Mutating a minibinder against the ascorbate-specific PTS EIIA component

The target is the EIIA component of the ascorbate-specific phosphotransferase system (PTS) of Gammaproteobacteria.

Target sequence: MITEKHVALNIATDSPQDAICQVGQLMVNNGLVEPSYIEGMLHIYEEFGPYWVLTHGLAMPHARPEDGAIESGFVIMTLEQPLNFGHEEHDPVSIVIGMSATDQNKHIENIQQLTQVLNNKQKINMIMQAKEYPEVIEIMNR

Starting binder, 71 residues: MSRRLRKLPAPIALSFLGELARRGGEKDVLESILDFFKTLKSEKDKEQAKRIIKYWLPDEYDEIIEAIESQ

Here is the predicted structure of the unmutated complex.
Amino acid sequence: MITEKHVALNIATDSPQDAICQVGQLMVNNGLVEPSYIEGMLHIYEEFGPYWVLTHGLAMPHARPEDGAIESGFVIMTLEQPLNFGHEEHDPVSIVIGMSATDQNKHIENIQQLTQVLNNKQKINMIMQAKEYPEVIEIMNR
Amino acid sequence: MSRRLRKLPAPIALSFLGELARRGGEKDVLESILDFFKTLKSEKDKEQAKRIIKYWLPDEYDEIIEAIESQ
Repeated sequence: MITEKHVALNIATDSPQDAICQVGQLMVNNGLVEPSYIEGMLHIYEEFGPYWVLTHGLAMPHARPEDGAIESGFVIMTLEQPLNFGHEEHDPVSIVIGMSATDQNKHIENIQQLTQVLNNKQKINMIMQAKEYPEVIEIMNR
Repeated sequence: MSRRLRKLPAPIALSFLGELARRGGEKDVLESILDFFKTLKSEKDKEQAKRIIKYWLPDEYDEIIEAIESQ
């Protein structure tokens, strides 16, 4: 279950790598991943490009469990200004979701919850406009 | 489960499916990977997905590619 610690709103970033580092640090601070997971996410960005940038301007950077996953969960970060990750169709990005998975059932549940948000443009717009974490929590649970 | 994953871009859904397969839930995962591959239309996307599958599922890669190509 996500809480205030899992949400960071209106974050200033100056590059895709900075955004990945900041969402990764939020995951570290919540005990979801080790710092090495950030290196894993940067490697995937460098090697495979921004394939995890989705329609409606939402990015889901991730790494492999062996890169440093500690606990299944996700964090939500919104950006002060939209950012181009280099995706040919879905840039710019305003929402960055970091995900860690160590348990199959929890990972499936997290994917299902996120899919409900991803398929709802209204929920995505409400998250982009949220000023306080309780707004984000309510959108994610509804 | 596989139907909900079809709503994600195939490379990211395959990354999540790779995590599931590595933890022992292989039966539904393989079918989901095959289903996602059927949705890929460009050769560029297909090659990228294969590289991602190899990165996430190196031990299962040859079996998965054979299954994809046998369709």

The target site combines an aromatic region around Phe48 and Tyr51, a loop running from His62 to Arg64, and a helix presenting His107, Ile108 and Ile111. The acidic Glu47 and Glu66 lie alongside. The starting binder meets this surface mainly through helices 2 and 4. All structures and outcomes here are computed estimates of the interface and its quality, untested by experiment. Each step is compared with the working design, the best one so far.

Step 1. Met1Leu, Ile12Thr and Gln48Leu together are predicted to improve binding. In helix 2, Thr12 gives up isoleucine's packing against target Tyr51 and Trp52, keeps Leu54, and hydrogen-bonds to the Tyr51 backbone. In helix 4, Leu48 replaces a hydrogen bond to the target Phe48 backbone with nonpolar contact on that residue, while Leu1 leaves target Gln112. Either exchange could help, but their effects cannot be separated. All three mutations are kept.

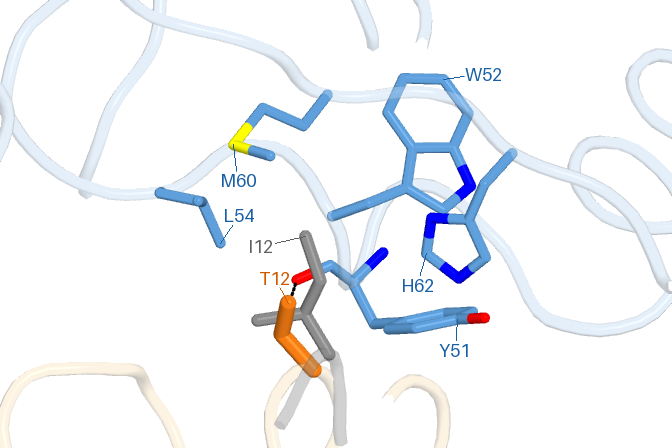
Ile12Thr, with the old side chain in gray, the new one in orange, and target Tyr51, Trp52 and Leu54 in blue. These views use one predicted model apiece and draw its polar contacts as dashes; a bond that most other predictions lack is treated as absent in the text.

Step 2. Trp56Phe, alone in helix 4, is predicted to be beneficial. Phenylalanine meets the same target residues as tryptophan: Ile44, His62 and Arg64. Since the partners do not change, the smaller ring probably fits the space between them more comfortably. Phe56 enters the working design.

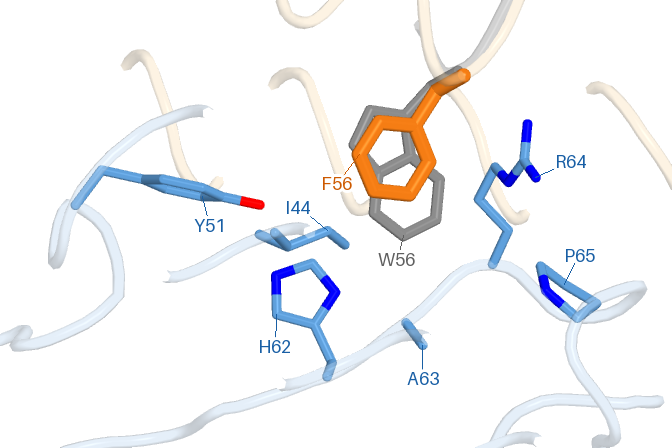
Trp56Phe beside target Ile44, His62 and Arg64.

Step 3. The combination of Arg4Tyr, Glu26Asp and Tyr55Asn is predicted to be deleterious. Tyr55 in helix 4 spans target His43, Ile44, Phe48 and Arg64, whereas the shorter asparagine loses His43, Ile44 and a hydrogen bond to Arg64. That seems the likeliest cost, although Tyr4 also loses target Ile108 and Asp26 loses a marginal contact with target Gln104. The set is discarded.

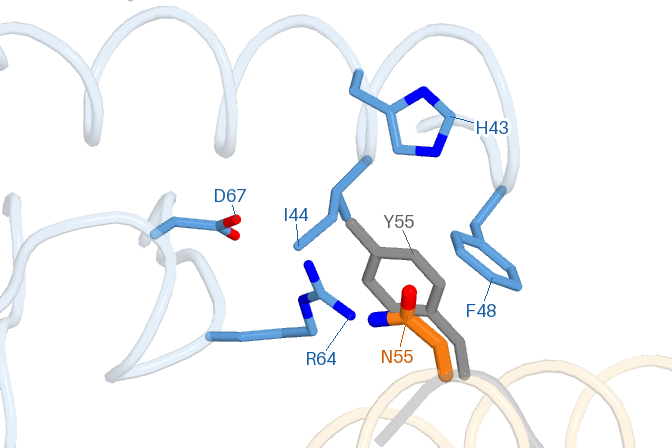
Tyr55Asn with target His43, Ile44, Phe48 and Arg64.

Step 4. Arg4Ala with Glu19Asp is predicted to be neutral. In helix 1, Ala4 still touches target Gln112 but no longer Ile108. In helix 2, the shorter Asp19 stays against target Pro65 and loses the hydrogen bond to His107. Neither lost contact appears to contribute much, and the working design stands.

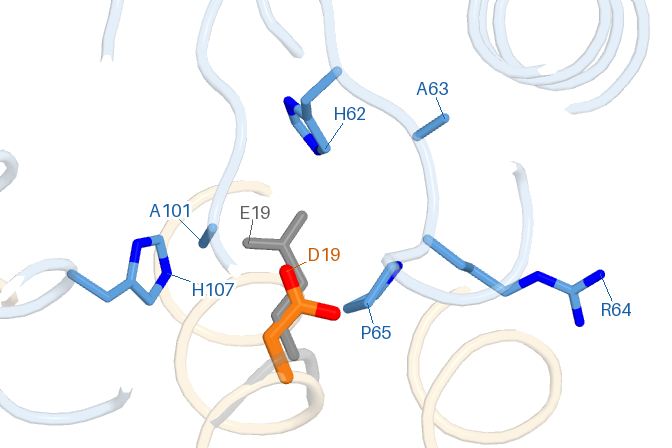
Glu19Asp near target Pro65 and His107.

Step 5. Glu19Arg and Gly25Gln leave predicted binding about the same. Arg19 trades target Pro65 and His107 for packing on His62 and a hydrogen bond to the Ala63 backbone. The loop residue Gln25 loses glycine's faint contact with target Gln104. Tolerance of a charge reversal suggests that position 19 has no particular need for an acid. Neither mutation is kept.

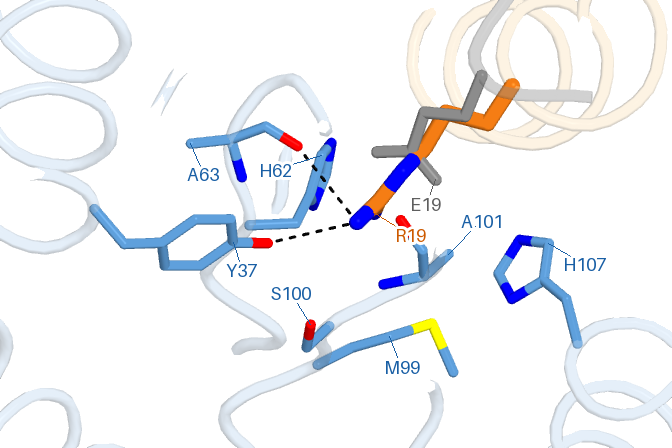
Glu19Arg among target His62, Ala63 and His107.

Step 6. Lys7Ala paired with Arg23Glu is predicted to improve binding. Ala7, in a loop, only grazes target Asn119, where lysine rested. Glu23 in helix 2 keeps target Thr102 but gives up Pro65 and hydrogen bonds to the Ala101 and Thr102 backbone. Elsewhere, binder Ser15 gains packing against target His62. The contacts, mostly losses, do not readily explain the gain. Both mutations carry forward.

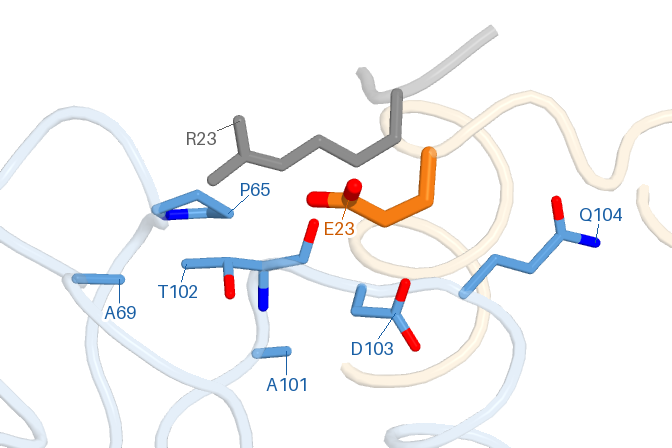
Arg23Glu beside target Pro65, Ala101 and Thr102.

Step 7. For Arg51Tyr with Phe56Tyr, both in helix 4, the prediction is strongly deleterious. The variant cannot be placed reliably on the target, so its contacts are unknown. Tyrosine cannot reproduce the salt bridge from Arg51 to target Glu47, and an added hydroxyl at position 56 may be hard to accommodate among target Ile44, His62 and Arg64. Either could be responsible, and both are dropped.

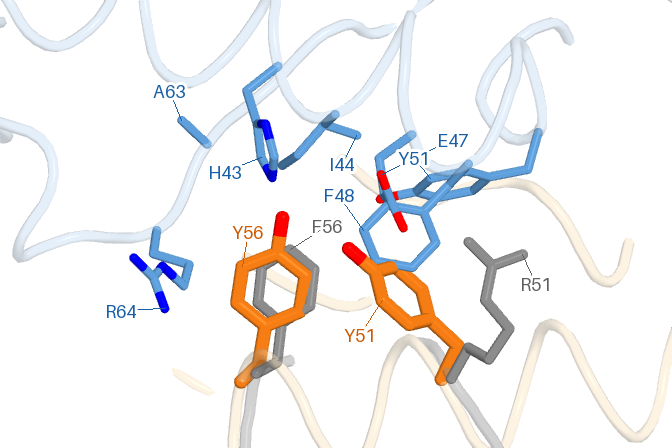
Phe56Tyr and Arg51Tyr laid onto the earlier design's pose, with target Ile44, Glu47, Phe48 and Arg64.

Step 8. Ala7Ser, Glu23Asp and Leu48Ala are together predicted to impair binding. Ala48 no longer reaches target Phe48. Asp23 gains packing and a backbone hydrogen bond at target Gln104, but brings its negative charge close to target Asp103. Ser7 only brushes target Thr115 and Asn119. Lost nonpolar contact and charge repulsion are both plausible causes, and the working design is unchanged.

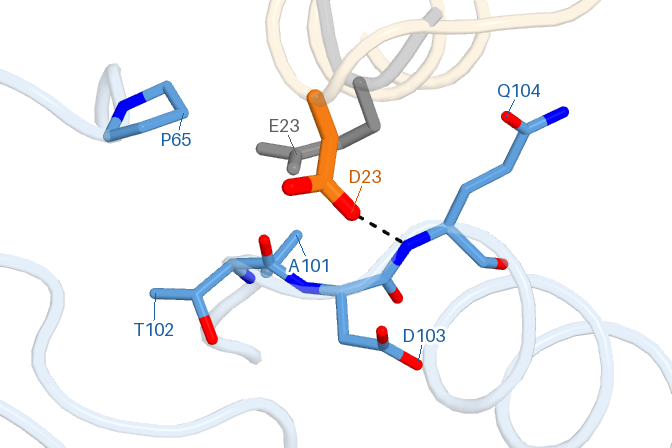
Glu23Asp near target Thr102, Asp103 and Gln104.

Step 9. Pro11Leu, Glu19Ile and Leu20Ile, all in helix 2, are predicted to be beneficial. Their packing is familiar: Leu11 lies on target Tyr51, Ile19 on Pro65, and Ile20 on His107 and Ile108, though the hydrogen bond from position 19 to His107 is gone. Elsewhere, binder Arg4 and Ser15 gain hydrogen bonds to target Gln112 and Tyr51 respectively, and binder Leu8 meets target Ile111. Replacing proline may let the helix settle differently, but no mutation is isolated. All three are adopted.

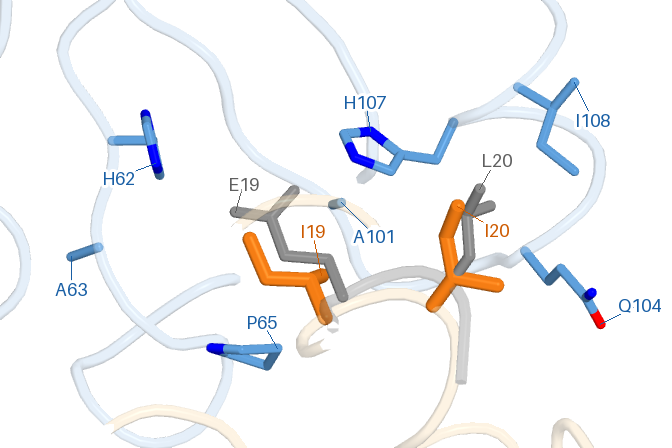
Glu19Ile and Leu20Ile with target Pro65, His107 and Ile108.

Step 10. Ile19Met is predicted to make no appreciable difference. The longer, flexible side chain leaves target Pro65 for His62, Ser100, Ala101 and His107. Binder Leu5 also picks up target Ile108, and binder Arg22 is no longer near the like-charged target Arg64. Broader contact brings no advantage, which again suggests that position 19 is permissive. Ile19 stays.

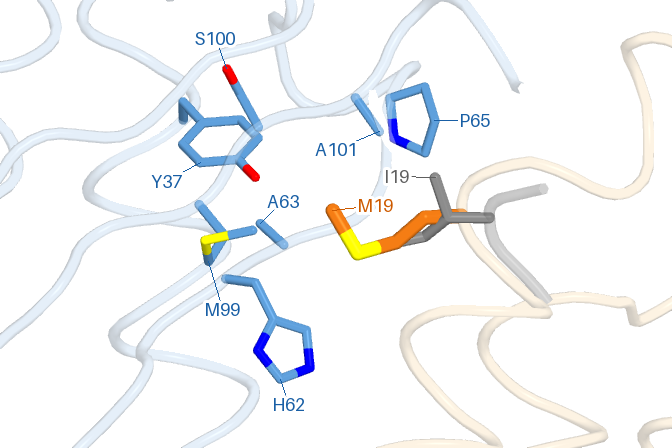
Ile19Met among target His62, Pro65, Ser100 and Ala101.

Step 11. A neutral effect is predicted for Arg4Leu with Gly18Ala. Leu4 swaps target Ile108 for Ile111 and still touches Gln112, without the hydrogen bond. Position 18 in helix 2 has no stable target contact before or after. The Leu8 contact and Ser15 hydrogen bond gained in step 9 disappear, as does the closeness of binder Arg22 to target Arg64, so small effects may cancel. The pair is not retained.

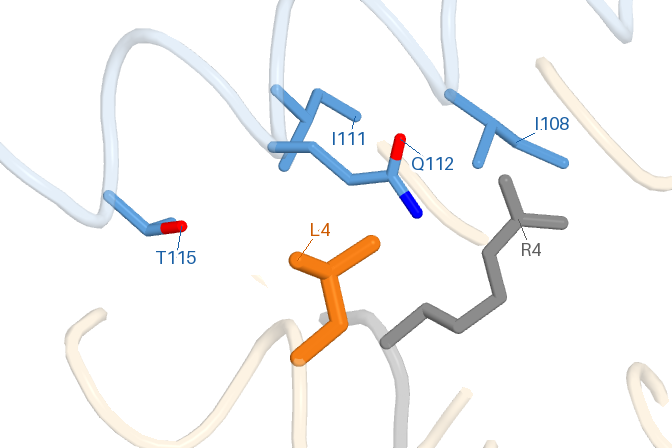
Arg4Leu beside target Ile108, Ile111 and Gln112.

Step 12. Tyr55Leu and Phe56Leu are predicted to impair binding severely, and no dependable bound arrangement emerges. In the working design these adjacent rings cover target His43, Ile44, Phe48, His62 and Arg64, with Tyr55 also hydrogen-bonding to Arg64. Leucine is hydrophobic but offers neither a broad flat face nor a hydroxyl, so hydrophobicity alone seems insufficient for this pair. The rings remain.

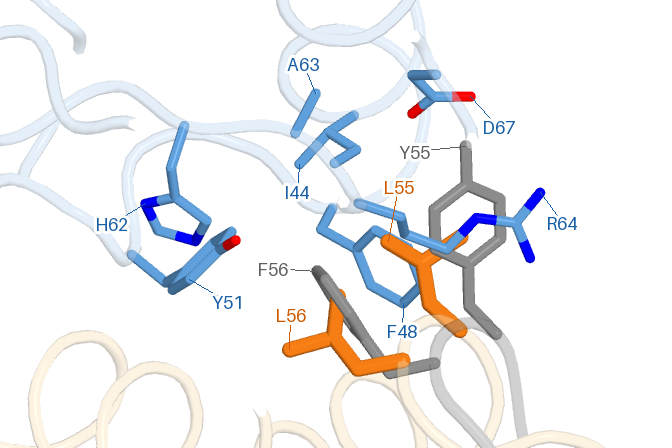
Tyr55Leu and Phe56Leu with target Ile44, Phe48, His62 and Arg64.

Step 13. Arg4Tyr with Arg22Leu is predicted to be deleterious. Arg22 in helix 2 forms a salt bridge with target Glu66 and lies against Arg64 and Pro65, whereas neither Leu22 nor Tyr4 holds a target contact. The binder shifts, and its Ser15 and Phe16 lose interactions with target His62. The salt bridge may outweigh any repulsion from Arg64, but Tyr4, also present in step 3, could share the blame. Both are dropped.

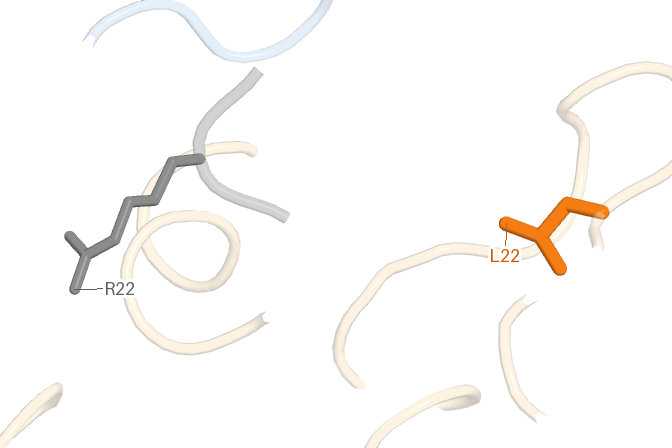
Arg22Leu, with the old binder laid onto the new pose.

Step 14. Leu5Phe and Phe16Ser are predicted to impair binding. Phe16 in helix 2 bridges target Met60, His62, His107 and Ile111, a surface that a small polar serine cannot cover. The binder takes a different pose, with Ser16 at target Tyr51 and position 5 moving from target Ile111 to the region around Thr102 and His107. Loss of a central anchor is a likely explanation, though the bulkier Phe5 may contribute. Neither is kept.

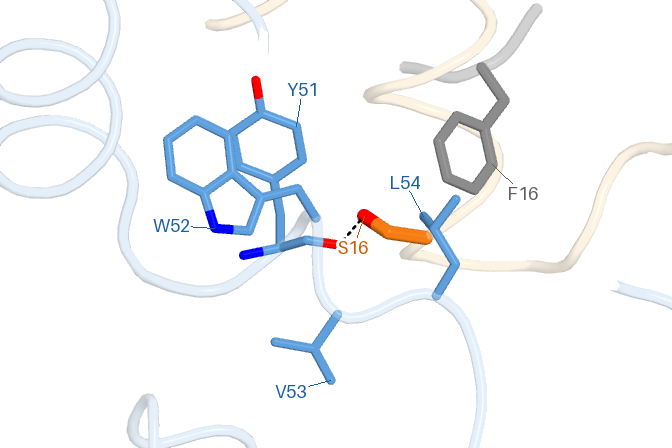
Phe16Ser near target Tyr51, Trp52 and Leu54, with the old binder laid onto the new pose.

Step 15. On its own, Glu26Ser is predicted to be neutral. This loop position has no lasting target contact with either side chain. Binder Arg4 loses its hydrogen bond to target Gln112 and binder Leu8 leaves target Ile111, apparently at little cost. The working design keeps Glu26.

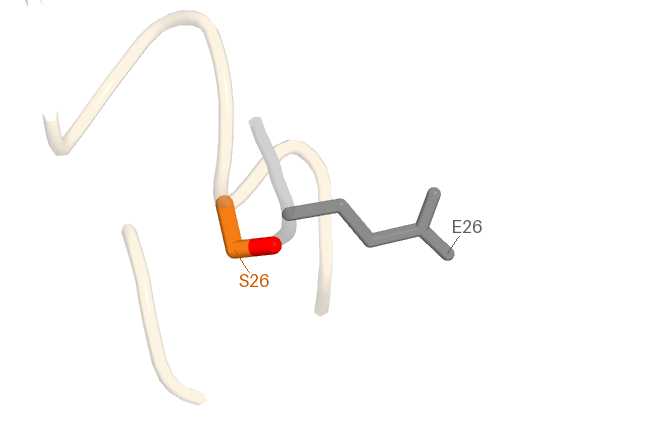
Glu26Ser, with no target residue close enough to be drawn.

Step 16. Leu57Ala with Asp59Lys is predicted to improve binding. Neither position, in the loop after helix 4 and in helix 5, contacts the target steadily before or after. Nearby, binder Phe56 gains target Ala63, while binder Arg4, Leu8 and Ser15 each lose an interaction. An indirect effect on helix placement or overall charge is possible, but the contacts leave the gain unexplained. Both mutations are adopted.

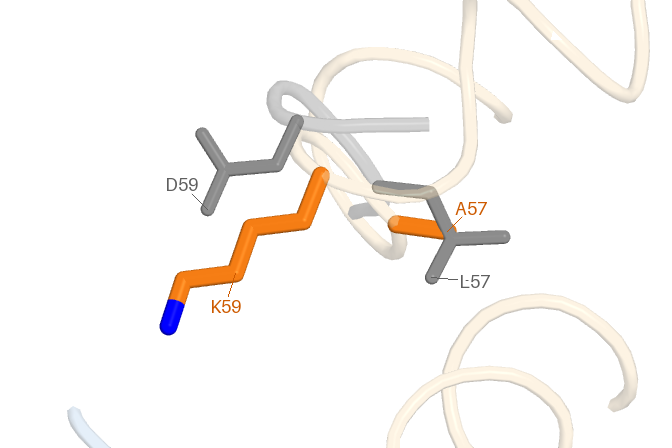
Leu57Ala and Asp59Lys, with no target residue close enough to be drawn.

Step 17. The prediction for Thr12Phe with Arg51Val is deleterious. Phe12 spreads over target Tyr51, Trp52, Leu54, Met60 and His62 but forfeits the hydrogen bond to the Tyr51 backbone, and binder Phe16 loses Met60. Val51 keeps target Phe48 while losing the salt bridge and backbone hydrogen bond to Glu47. The extra packing apparently fails to offset these losses, and the pair is rejected.

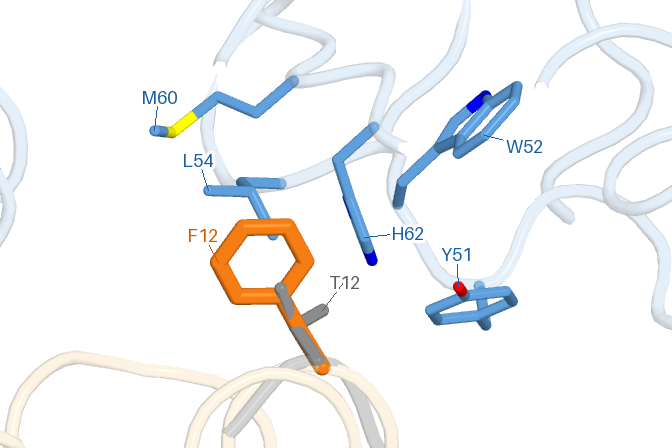
Thr12Phe among target Tyr51, Trp52, Leu54, Met60 and His62.

The best design is the one from step 16, with a confidently modelled interface and far better predicted binding than the start. It carries Met1Leu, Lys7Ala, Pro11Leu, Ile12Thr, Glu19Ile, Leu20Ile, Arg23Glu, Gln48Leu, Trp56Phe, Leu57Ala and Asp59Lys.

Final sequence: LSRRLRALPALTALSFLGIIAREGGEKDVLESILDFFKTLKSEKDKELAKRIIKYFAPKEYDEIIEAIESQ

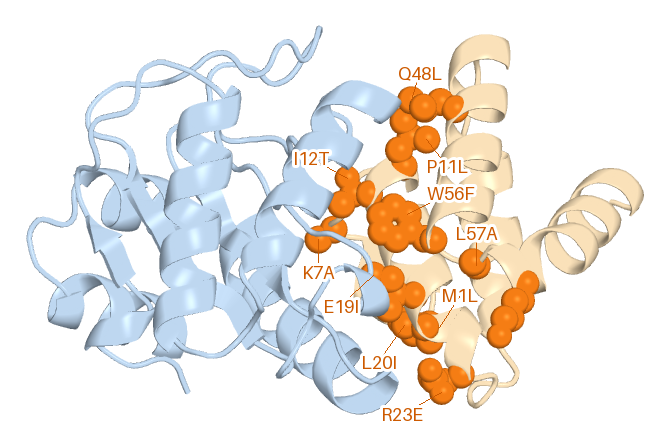
The final complex, with the target in pale blue, the binder in pale orange, and side chains that differ from the start as orange spheres.

For this target, the predictions favor a binder built around aromatic side chains at positions 16, 55 and 56. Phe16 reaches from target Met60 and His62 to His107 and Ile111, while Tyr55 and Phe56 share target Ile44 and Arg64. The preference for phenylalanine over tryptophan at position 56 is the only gain isolated by a single mutation, so the other preferences are inferred from combinations. Aliphatic residues at binder positions 11, 20 and 48 extend the packing onto target Tyr51, Ile108 and Phe48.

Around that core, the predictions favor small hydroxyl residues at binder positions 12 and 15, hydrogen-bonded to the target Tyr51 backbone and His62, and arginines at 22 and 51 facing target Glu66 and Glu47. Position 19 accepts varied chemistry, position 26 tolerates serine, and position 4 tolerates alanine or leucine. They disfavor combinations that remove the core rings or either salt bridge, put tyrosine at 4 or 56, or shorten Leu48 while bringing an acid close to target Asp103.